Interviewer: The target is prefoldin subunit 4 from Miridae.
Target sequence: MTTIKSPEGDTEVNVLLEDQKKINRFARLHAKNDEISQEINDKKNELKNLDDAIDEMELMDDDEEVPFVVGESHIFETAATAKENIENIKKKVLDSIGDLQKTIDEQNAEMSNLKAELYAKFGNNINLEKED
Starting antibody Fv, heavy chain (HC) and light chain (LC): VH: QVQLQQSDAELVKPGASVKISCKASGYTFTDHLMHWAKQKPEQGLEWIGYIAPDKGKTKYNEKFKGKATLTADKSSSTAYMQLNSLTSEDSAVYFCKRGRLEHWGQGTTLTVSS VL: DIQMTQSPASLSVSVGETVTITCRASENIGKDVAWYQQKQGKSPQLLVYAASILEDGVPSRFSGSGSGTQYSLKINSLQSEDFGSYYCQHYRGSPLTFGGGTRLEIK

Predicted starting complex, target first:
């Protein structure tokens, strides 16, 4: 959550409409950043589960049939084909993580620019740092 | 949360057998494979194999077939590795770990001394 | 079996320097590479998996890269707590194999 000092104290800080738009944009980007970060974490966990699934397939004969879950669907394939399908899913998940990380990098760059502009104008009267 | 508690260090004579335990907590024991690894100071880390605790199926590194036997007890959430016909080459630290990547036990030092 | 050749075997560097450790796989293993840090007397701790994905809680000064047969772990702006041993591991299939390790000593 971004905090800003209220001007109701003894120190007066002029907040223009343009300044308020930058503050709002920063807050929106921060919220989007948190949402995307959670989605990335969910996908990282999916990758680890897919690797465990490959290990389970290795315990089976290559021609043994298994139920294979793609989303919410069940299909029956050989263990060898299931491993290949899991590898393809891993690739898609990795690509998705890459795309989400690119979006976070773009948002962080914009947030950094907004932070520099707001600190240049308001100095110690604004706090845009993430709380620990 | 996830903890893997291994049995204490062992000092044994050549030719003996030893059974190292790995007690799991903080997760559903039967939902994950248990892997085992060996570490010697000058030879680094070697993968021994894994066990699926649910059905007891195993896979071994060929190098350790006949040397290591992996078992699991679902009721105690404990995995075991037995090492047979011990020689000085078996002196090492042995780790259990959940899955391919993360959650290692603290290690069990085995010393085989003539 | 897939072999992982790790270099260098040891490094002595100063706090603040940038370090790169490399691993070469004997065959194509895609992105199925992990990196571990191990402090003396402790178990290995996962730093990176899928060649480039940082494990939760790992400082951003660590990064992994590579695909195919060549992989790197980079530590920017080295800190005193980063000394220890580092290992790469493939997990493309069985047997899982590890690189020979890199001992990182702080000057």
């Amino acid at each position: 959550m971004t905090t800003i000092k209220s001007p109701e104290g003894d120190t007066e800080v002029n907040v223009l409409l343009e300044d308020q738009k930058k503050i709002n944009r920063f807050a929106r980007l921060h919220a989007k950043n948190d949402e995307i970060s959670q989605e990335i974490n969910d996908k990282k966990n999916e990758l680890k589960n897919l690797d465990d699934a490959i290990d389970e397939m290795e315990l089976m004969d290559d021609d043994e049939e298994v139920p294979f879950v793609v989303g919410e669907s069940h299909i029956f394939e050989t263990a060898a084909t299931a491993k290949e399908n899991i590898e393809n899913i891993k690739k898609k998940v990795l690509d998705s993580i890459g795309d989400l990380q690119k979006t976070i990098d773009e948002q962080n760059a914009e947030m950094s620019n907004l932070k520099a502009e707001l600190y240049a104008k308001f100095g110690n009267n604004i706090n845009l740092e993430k709380e620990d | 949360q996830v903890q893997l508690q291994q049995s204490d260090a062992e000092l044994v004579k050549p030719g003996a057998s030893v059974k190292i335990s790995c007690k799991a907590s903080g997760y559903t024991f039967t939902d994950h494979l248990m892997h085992w690894a060996k570490q010697k100071p000058e030879q680094g880390l070697e993968w021994i194999g894994y066990i699926a605790p649910d059905k007891g199926k195993t896979k071994y590194n060929e190098k350790f077939k006949g040397k290591a036997t992996l078992t699991a007890d679902k009721s105690s959430s404990t995995a075991y590795m037995q090492l047979n016909s011990l020689t000085s080459e078996d002196s090492a630290v042995y780790f259990c770990k959940r899955g391919r990547l993360e959650h290692w036990g603290q290690g069990t030092t085995l010393t085989v001394s003539s | 079996d897939i072999q992982m050749t790790q270099s260098p075997a040891s490094l002595s560097v100063s706090v603040g320097e940038t370090v790169t450790i490399t691993c070469r796989a004997s065959e194509n293993i895609g992105k199925d590479v992990a990196w571990y840090q191990q402090k003396q007397g402790k178990s290995p701790q996962l730093l990176v998996y899928a060649a480039s994905i940082l494990e939760d809680g790992v400082p951003s000064r660590f990064s992994g890269s590579g695909s195919g047969t060549q992989y790197s772990l980079k530590i920017n702006s080295l800190q005193s707590e980063d000394f220890g041993s580092y290992y790469c591991q493939h997990y493309r299939g069985s047997p899982l194999t590890f690189g020979g390790g890199t001992r990182l000593e702080i000057k």
The structures and the binding outcomes discussed here are all computed predictions, not measurements. Residues are numbered sequentially along each chain as shown. The first edit is LC K31Y, in CDR-L1. What does it do?

Designer: The variant is neither more nor less likely to bind, by the model, so the template stays as it is. LC K31 lies against target L94. Y31 keeps that contact, adds target K91 and hydrogen-bonds to target D95. Elsewhere, though, HC L33 and HC R100 lose their packing on target D55, and HC Y50 leaves target L59. Those losses may offset the tyrosine's gains.

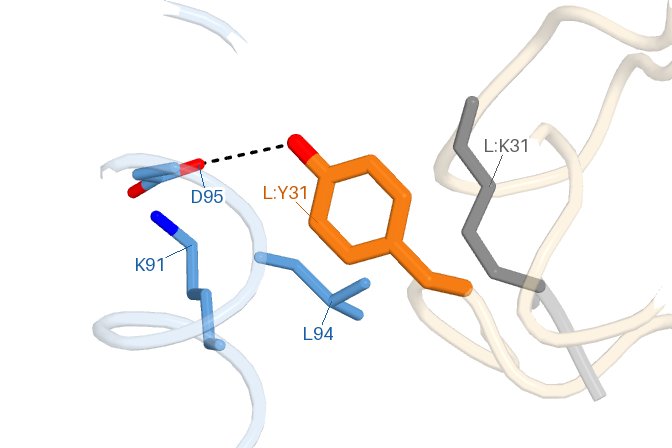
Close-up of LC K31Y, with the old side chain in gray, the new one in orange and target residues K91, L94 and D95 in blue. The close-ups each come from a single predicted structure, whose polar contacts are dashed; a bond that most other predictions lack is treated as absent in the text.

Interviewer: Next is LC L54V, in CDR-L2. Does trimming that side chain matter?

Designer: It leaves predicted binding about level, and the template is unchanged. LC L54 only grazes target K44, and V54 has no lasting contact with the target at all. A residue with so little contact probably has little to lose when one greasy side chain replaces another.

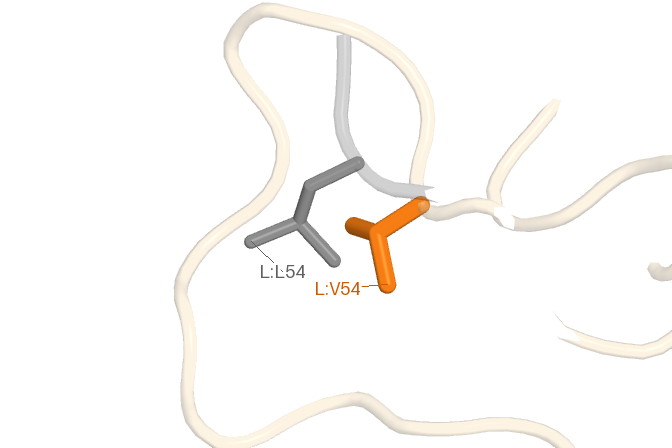
Close-up of LC L54V, with no target residue near enough to be drawn.

Interviewer: Then three edits together: HC R100K in CDR-H3, plus LC G93V and LC S94T in CDR-L3. How does the variant fare?

Designer: It is predicted to bind about as tightly as the template, which stays put. HC R100 packs on target D51, I54 and D55 and forms salt bridges with both aspartates. K100 keeps only D55, by packing and salt bridge. LC V93 stays as marginal to target E58 as G93 was, while T94 gains a hydrogen bond to E58. That new bond may make up for some of the lost arginine contact, but the edits can't be separated.

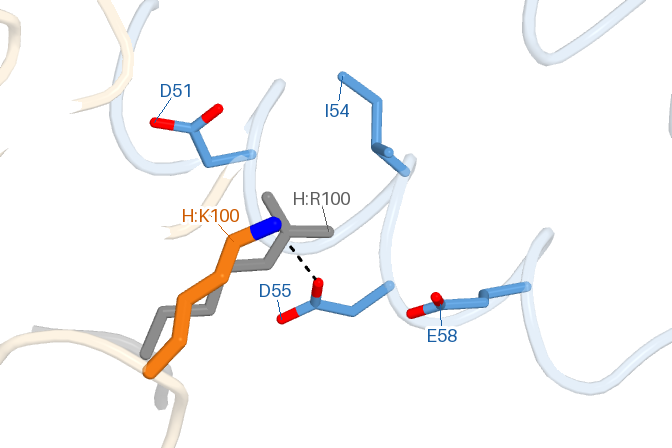
Close-up of HC R100K, with target residues D51, I54, D55 and E58.

Interviewer: What if HC R100 gives up its charge altogether, as R100N, alongside LC G93H?

Designer: The model again sees no real difference, so neither edit is kept. HC N100 swaps the arginine's packing and salt bridges for a single hydrogen bond to target D55. LC H93 finds no stable partner on the target. The contacts alone would suggest a loss, and they don't explain why none appears.

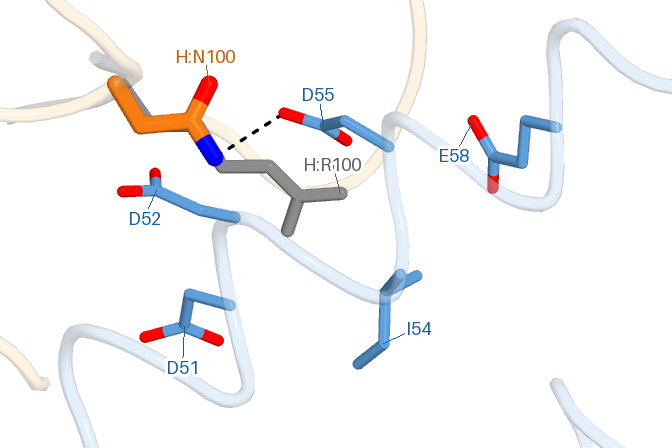
Close-up of HC R100N, with target residues D51, D52, I54, D55 and E58.

Interviewer: Another trio: HC R100K, LC E55F in CDR-L2 and LC S94G in CDR-L3. What is the prediction?

Designer: This variant comes out level too, and the template carries on unaltered. HC K100 now pairs with target E58 instead of D51 and D55. LC E55 had a salt bridge with target K48; F55 has no charge to offer and settles on nothing. LC Y49 also loses its packing on K48, and G94 remains peripheral to E58. The lysine's new acidic partner may cushion the losses, though the bundle can't show that.

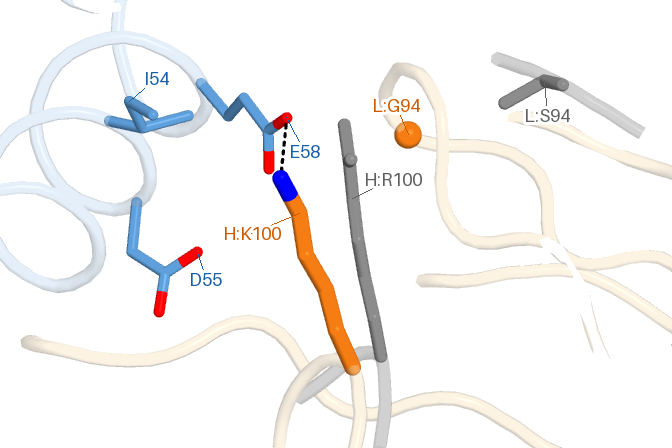
Close-up of HC R100K and LC S94G, with the old binder laid onto the new pose and target residues I54, D55 and E58.

Interviewer: Take LC E55 by itself, then, as E55D. The charge stays and the side chain gets shorter.

Designer: Predicted binding holds steady, and the edit is not carried forward. The shorter acid loses the salt bridge to target K48, probably because its reach is reduced. Meanwhile HC A52 picks up packing on target L59, and LC D32 is no longer crowded against target D51, which has the same charge. Those changes may balance the lost bridge.

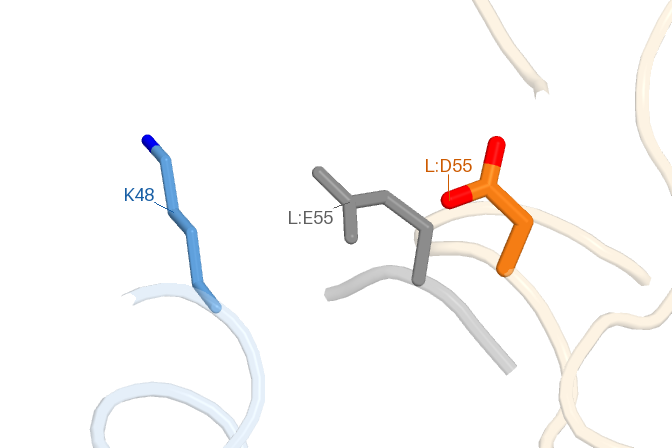
Close-up of LC E55D, with target residue K48.

Interviewer: LC D32 is in CDR-L1, close to target K90 but also to the target acids D51 and E87. What happens with D32N?

Designer: This is a better predicted binder, and D32N joins the template. D32 has a salt bridge with K90 but sits close to two like charges. N32 hydrogen-bonds to both E87 and K90. The likely benefit is that a neutral, polar side chain suits this mixed-charge spot without repelling the acids. The pose also shifts: HC L33 moves from target D55 to E58, and LC A50 gains packing on L94, so the gain may not be entirely local.

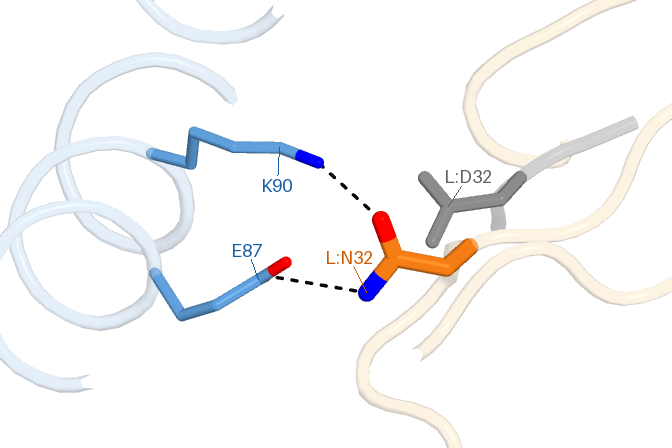
Close-up of LC D32N, with target residues E87 and K90.

Interviewer: On that new template, LC K31Y returns, this time with LC G93H. Same story as before?

Designer: No, the pair is predicted to bind more tightly than the template, and both edits are kept. LC Y31 packs on target L94, as K31 did, and H93 only skims E58, as G93 did. The visible changes are in the heavy chain: L33 returns to target D55, H35 hydrogen-bonds to D55, and Y50 hydrogen-bonds to D55's backbone. An aromatic ring plausibly suits L94, but K31Y alone made no difference on the earlier template, so the credit stays with the pair in this context.

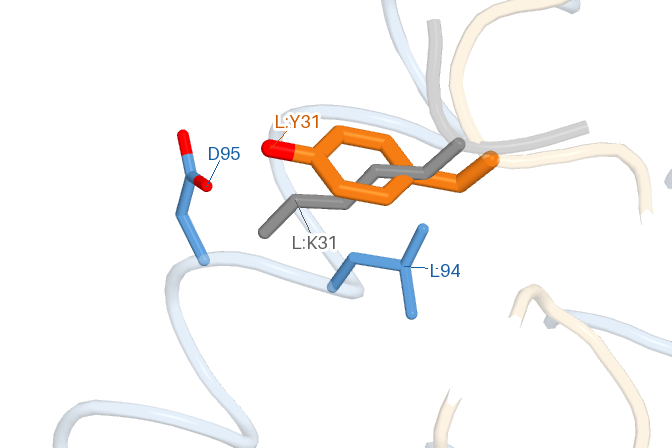
Close-up of LC K31Y, with target residues L94 and D95.

Interviewer: Now three heavy-chain edits: L33N in CDR-H1, A52D in CDR-H2 and L101Y in CDR-H3.

Designer: Together they are more likely to bind, by the model, and all three enter the template. HC L33 rests on target D55, a greasy side chain against an acid; N33 hydrogen-bonds to D55 and E56 instead. HC L101 hardly meets target D51, whereas Y101 packs on K48 and D51 and hydrogen-bonds to D51. HC D52 is a mixed case, packing on target L59 but sitting near the like charge of E56. Polar groups facing acids probably help, though no variant isolates any of the three.

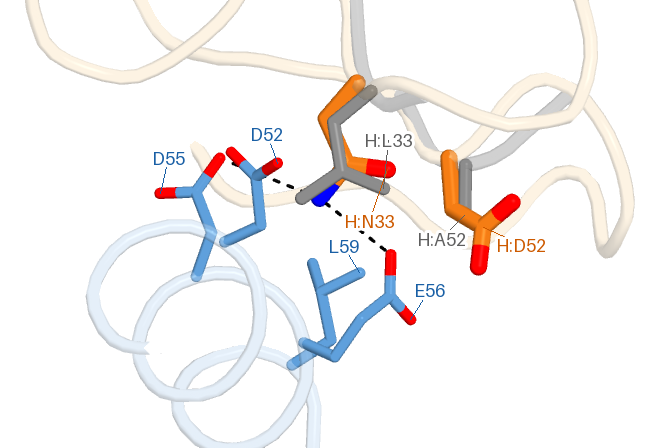
Close-up of HC L33N and HC A52D, with target residues D52, D55, E56 and L59.

Interviewer: Next, HC K55R in CDR-H2, HC R100K, and LC Y31N, all at once.

Designer: That is a poorer predicted binder, and the template stands. HC R100 now packs on target D51 and D55 and bridges D55 and E58; K100 keeps only D55. LC Y31 packs on target K91 and L94, while N31 retains just L94. HC R55 gains no more than a glancing touch on E56. The smaller, non-aromatic N31 and the reduced contacts of K100 are both plausible causes, and the bundle doesn't choose between them.

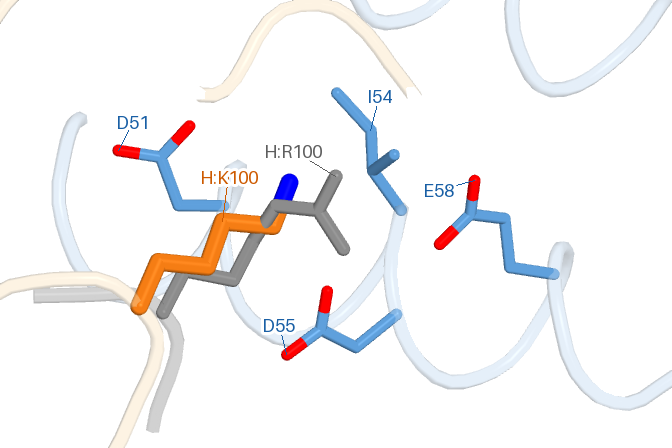
Close-up of HC R100K, with target residues D51, I54, D55 and E58.

Interviewer: HC Y50 is in CDR-H2, against target D55 and L59. Does Y50R exploit all that acid?

Designer: On balance it changes nothing in the prediction, so Y50 stays. R50 does form salt bridges with target D55 and E58, and still packs on L59. But HC R100 loses its own salt bridges to those same two acids. The new arginine seems to take over existing charge pairs rather than add to them.

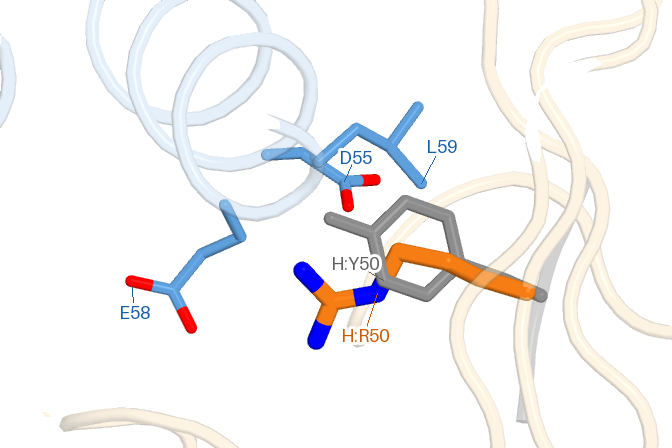
Close-up of HC Y50R, with target residues D55, E58 and L59.

Interviewer: Now HC D52S with LC I53V. One removes a charge, the other trims a side chain in CDR-L2.

Designer: The variant is predicted to match the template, and neither edit is adopted. HC S52 no longer puts a like charge beside target E56, but it gives up the packing on L59. LC I53 packs on target K44, L94 and I97; the smaller V53 keeps only K44. Relief from repulsion may offset the lost packing, though the two effects are not tested apart.

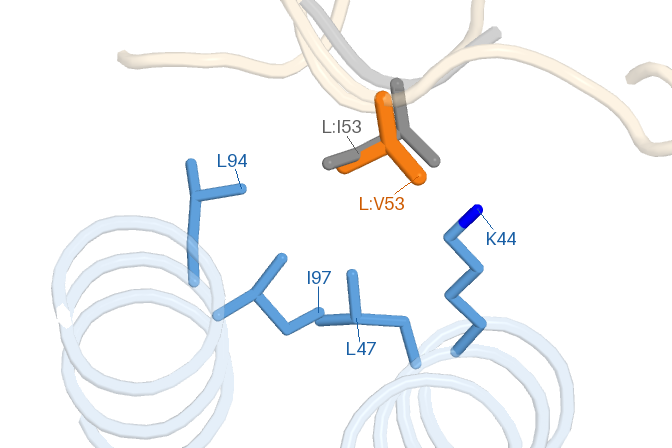
Close-up of LC I53V, with target residues K44, L47, L94 and I97.

Interviewer: Then HC N33L, HC R100N and LC N32D together. Two of these restore starting residues.

Designer: The model expects weaker binding, and the template is kept. HC L33 packs on target D55 but can't replace N33's hydrogen bonds to D55 and E56. HC N100 has one hydrogen bond to D55 where R100 had salt bridges to D55 and E58. LC D32 regains its salt bridge with K90, along with the like charges of D51 and E87. Each change could plausibly hurt, and the share of each is unknown.

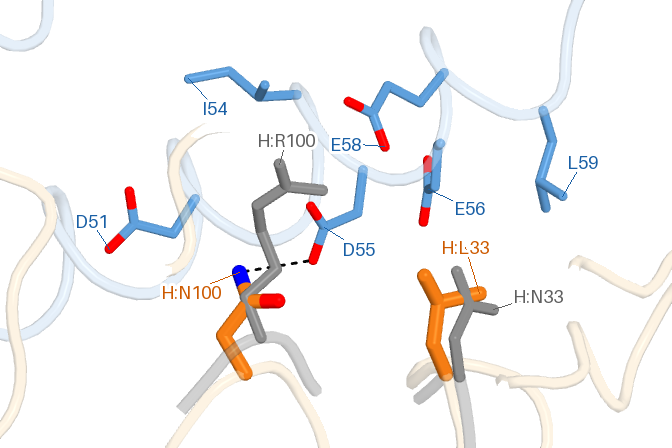
Close-up of HC R100N and HC N33L, with target residues D51, I54, D55, E56, E58 and L59.

Interviewer: LC Y49 is a framework residue beside target K48. Would an acid do better there, as Y49D?

Designer: By itself, this edit gives a poorer predicted binder, so Y49 remains. D49 does form a salt bridge with K48, but the tyrosine's packing on that lysine is gone. The broad aromatic surface is probably worth more here than the added charge pair.

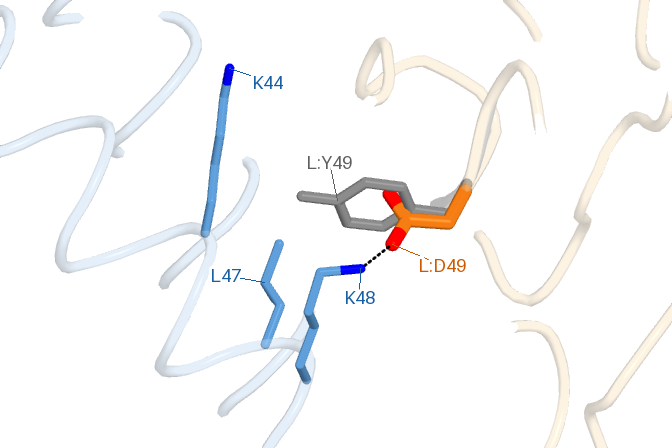
Close-up of LC Y49D, with target residues K44, L47 and K48.

Interviewer: Three more at once: HC H32F in CDR-H1, HC K59P in CDR-H2 and LC Y91K in CDR-L3.

Designer: This one is predicted to bind far more weakly, and the template is unchanged. HC F32 can't make H32's hydrogen bond to target D52. HC P59 loses K59's hydrogen bond to the backbone of target E58, packing on L59 instead. LC Y91 packs on target D51, but K91 finds no lasting contact. HC N33 and H35 also lose hydrogen bonds, to E56 and D55. Losing so many polar contacts together likely explains the size of the drop, but not which edit matters most.

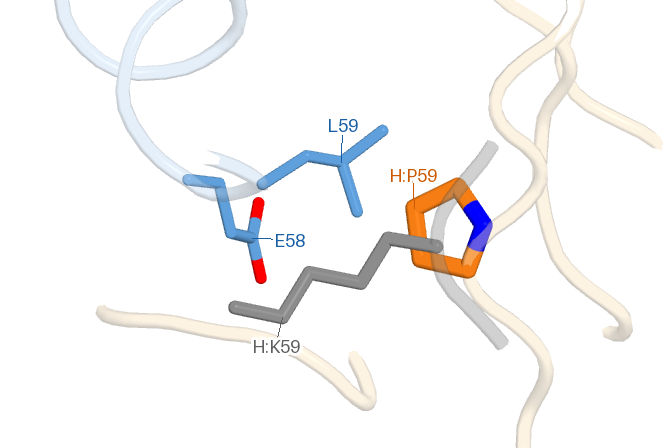
Close-up of HC K59P, with target residues E58 and L59.

Interviewer: And HC N33L, LC N32D and LC H93G, leaving HC R100 alone?

Designer: Also less likely to bind, by the model, so the template holds. HC L33 again trades hydrogen bonds to target D55 and E56 for packing on D55. LC D32 again bridges K90 while facing D51 and E87. G93 is as marginal to E58 as H93. So restoring these starting residues is predicted to be unfavorable even with R100 in place, perhaps because polar, uncharged side chains suit HC 33 and LC 32 better.

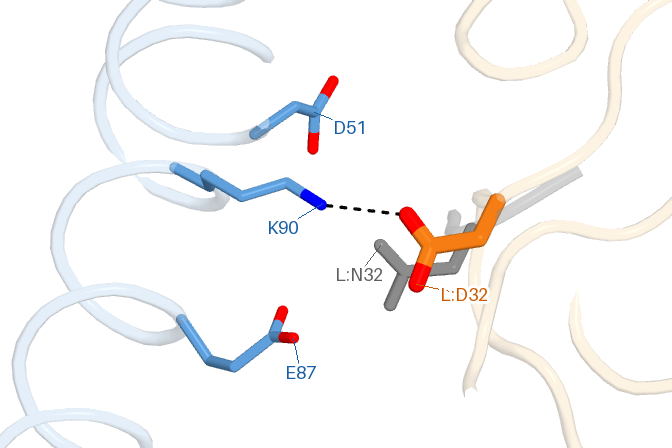
Close-up of LC N32D, with target residues D51, E87 and K90.

Interviewer: Which design stands at the end?

Designer: The template that took in HC L33N+A52D+L101Y, on top of LC D32N and LC K31Y+G93H. It is a far better predicted binder than the start, with a confidently modelled interface.
Best design, HC and LC: VH: QVQLQQSDAELVKPGASVKISCKASGYTFTDHNMHWAKQKPEQGLEWIGYIDPDKGKTKYNEKFKGKATLTADKSSSTAYMQLNSLTSEDSAVYFCKRGRYEHWGQGTTLTVSS VL: DIQMTQSPASLSVSVGETVTITCRASENIGYNVAWYQQKQGKSPQLLVYAASILEDGVPSRFSGSGSGTQYSLKINSLQSEDFGSYYCQHYRHSPLTFGGGTRLEIK

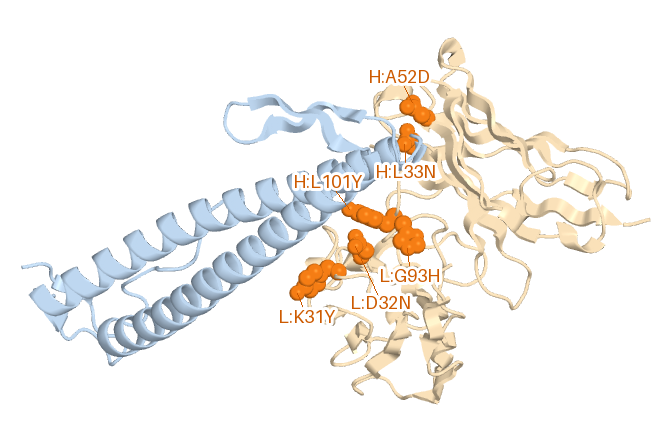
The whole complex, with the target in pale blue, the binder in pale orange and the side chains that differ from the start as orange spheres.

Interviewer: So what does this target want from a binder?

Designer: The predictions favor a heavy chain that answers the acids D51, D55, E56 and E58 with polar or positive side chains. At HC 33 that means asparagine over leucine, though only bundles test it. HC Y101 arrives in a favorable bundle and reaches K48 and D51. HC H32 and K59 are worth keeping, given the large predicted drop when they change along with LC Y91. HC R100 makes many contacts, yet its replacements come out level or worse, always in company, so its value is uncertain. HC Y50 tolerates arginine without gaining from it.

On the light chain, the clearest lesson is position 32: asparagine beats aspartate beside E87 and K90. Y49 should stay aromatic against K48. Y31 suits L94 and K91, but its benefit depends on context. I53 offers greasy packing on K44, L94 and I97, although valine, tested with HC D52S, costs nothing visible. E55's salt bridge to K48 looks dispensable.

What to avoid is an acid placed near the target's acids without a clear return, and a new charge that merely takes partners from an old one. A salt bridge is not automatically an improvement: LC Y49D gains one and is still predicted to bind more weakly.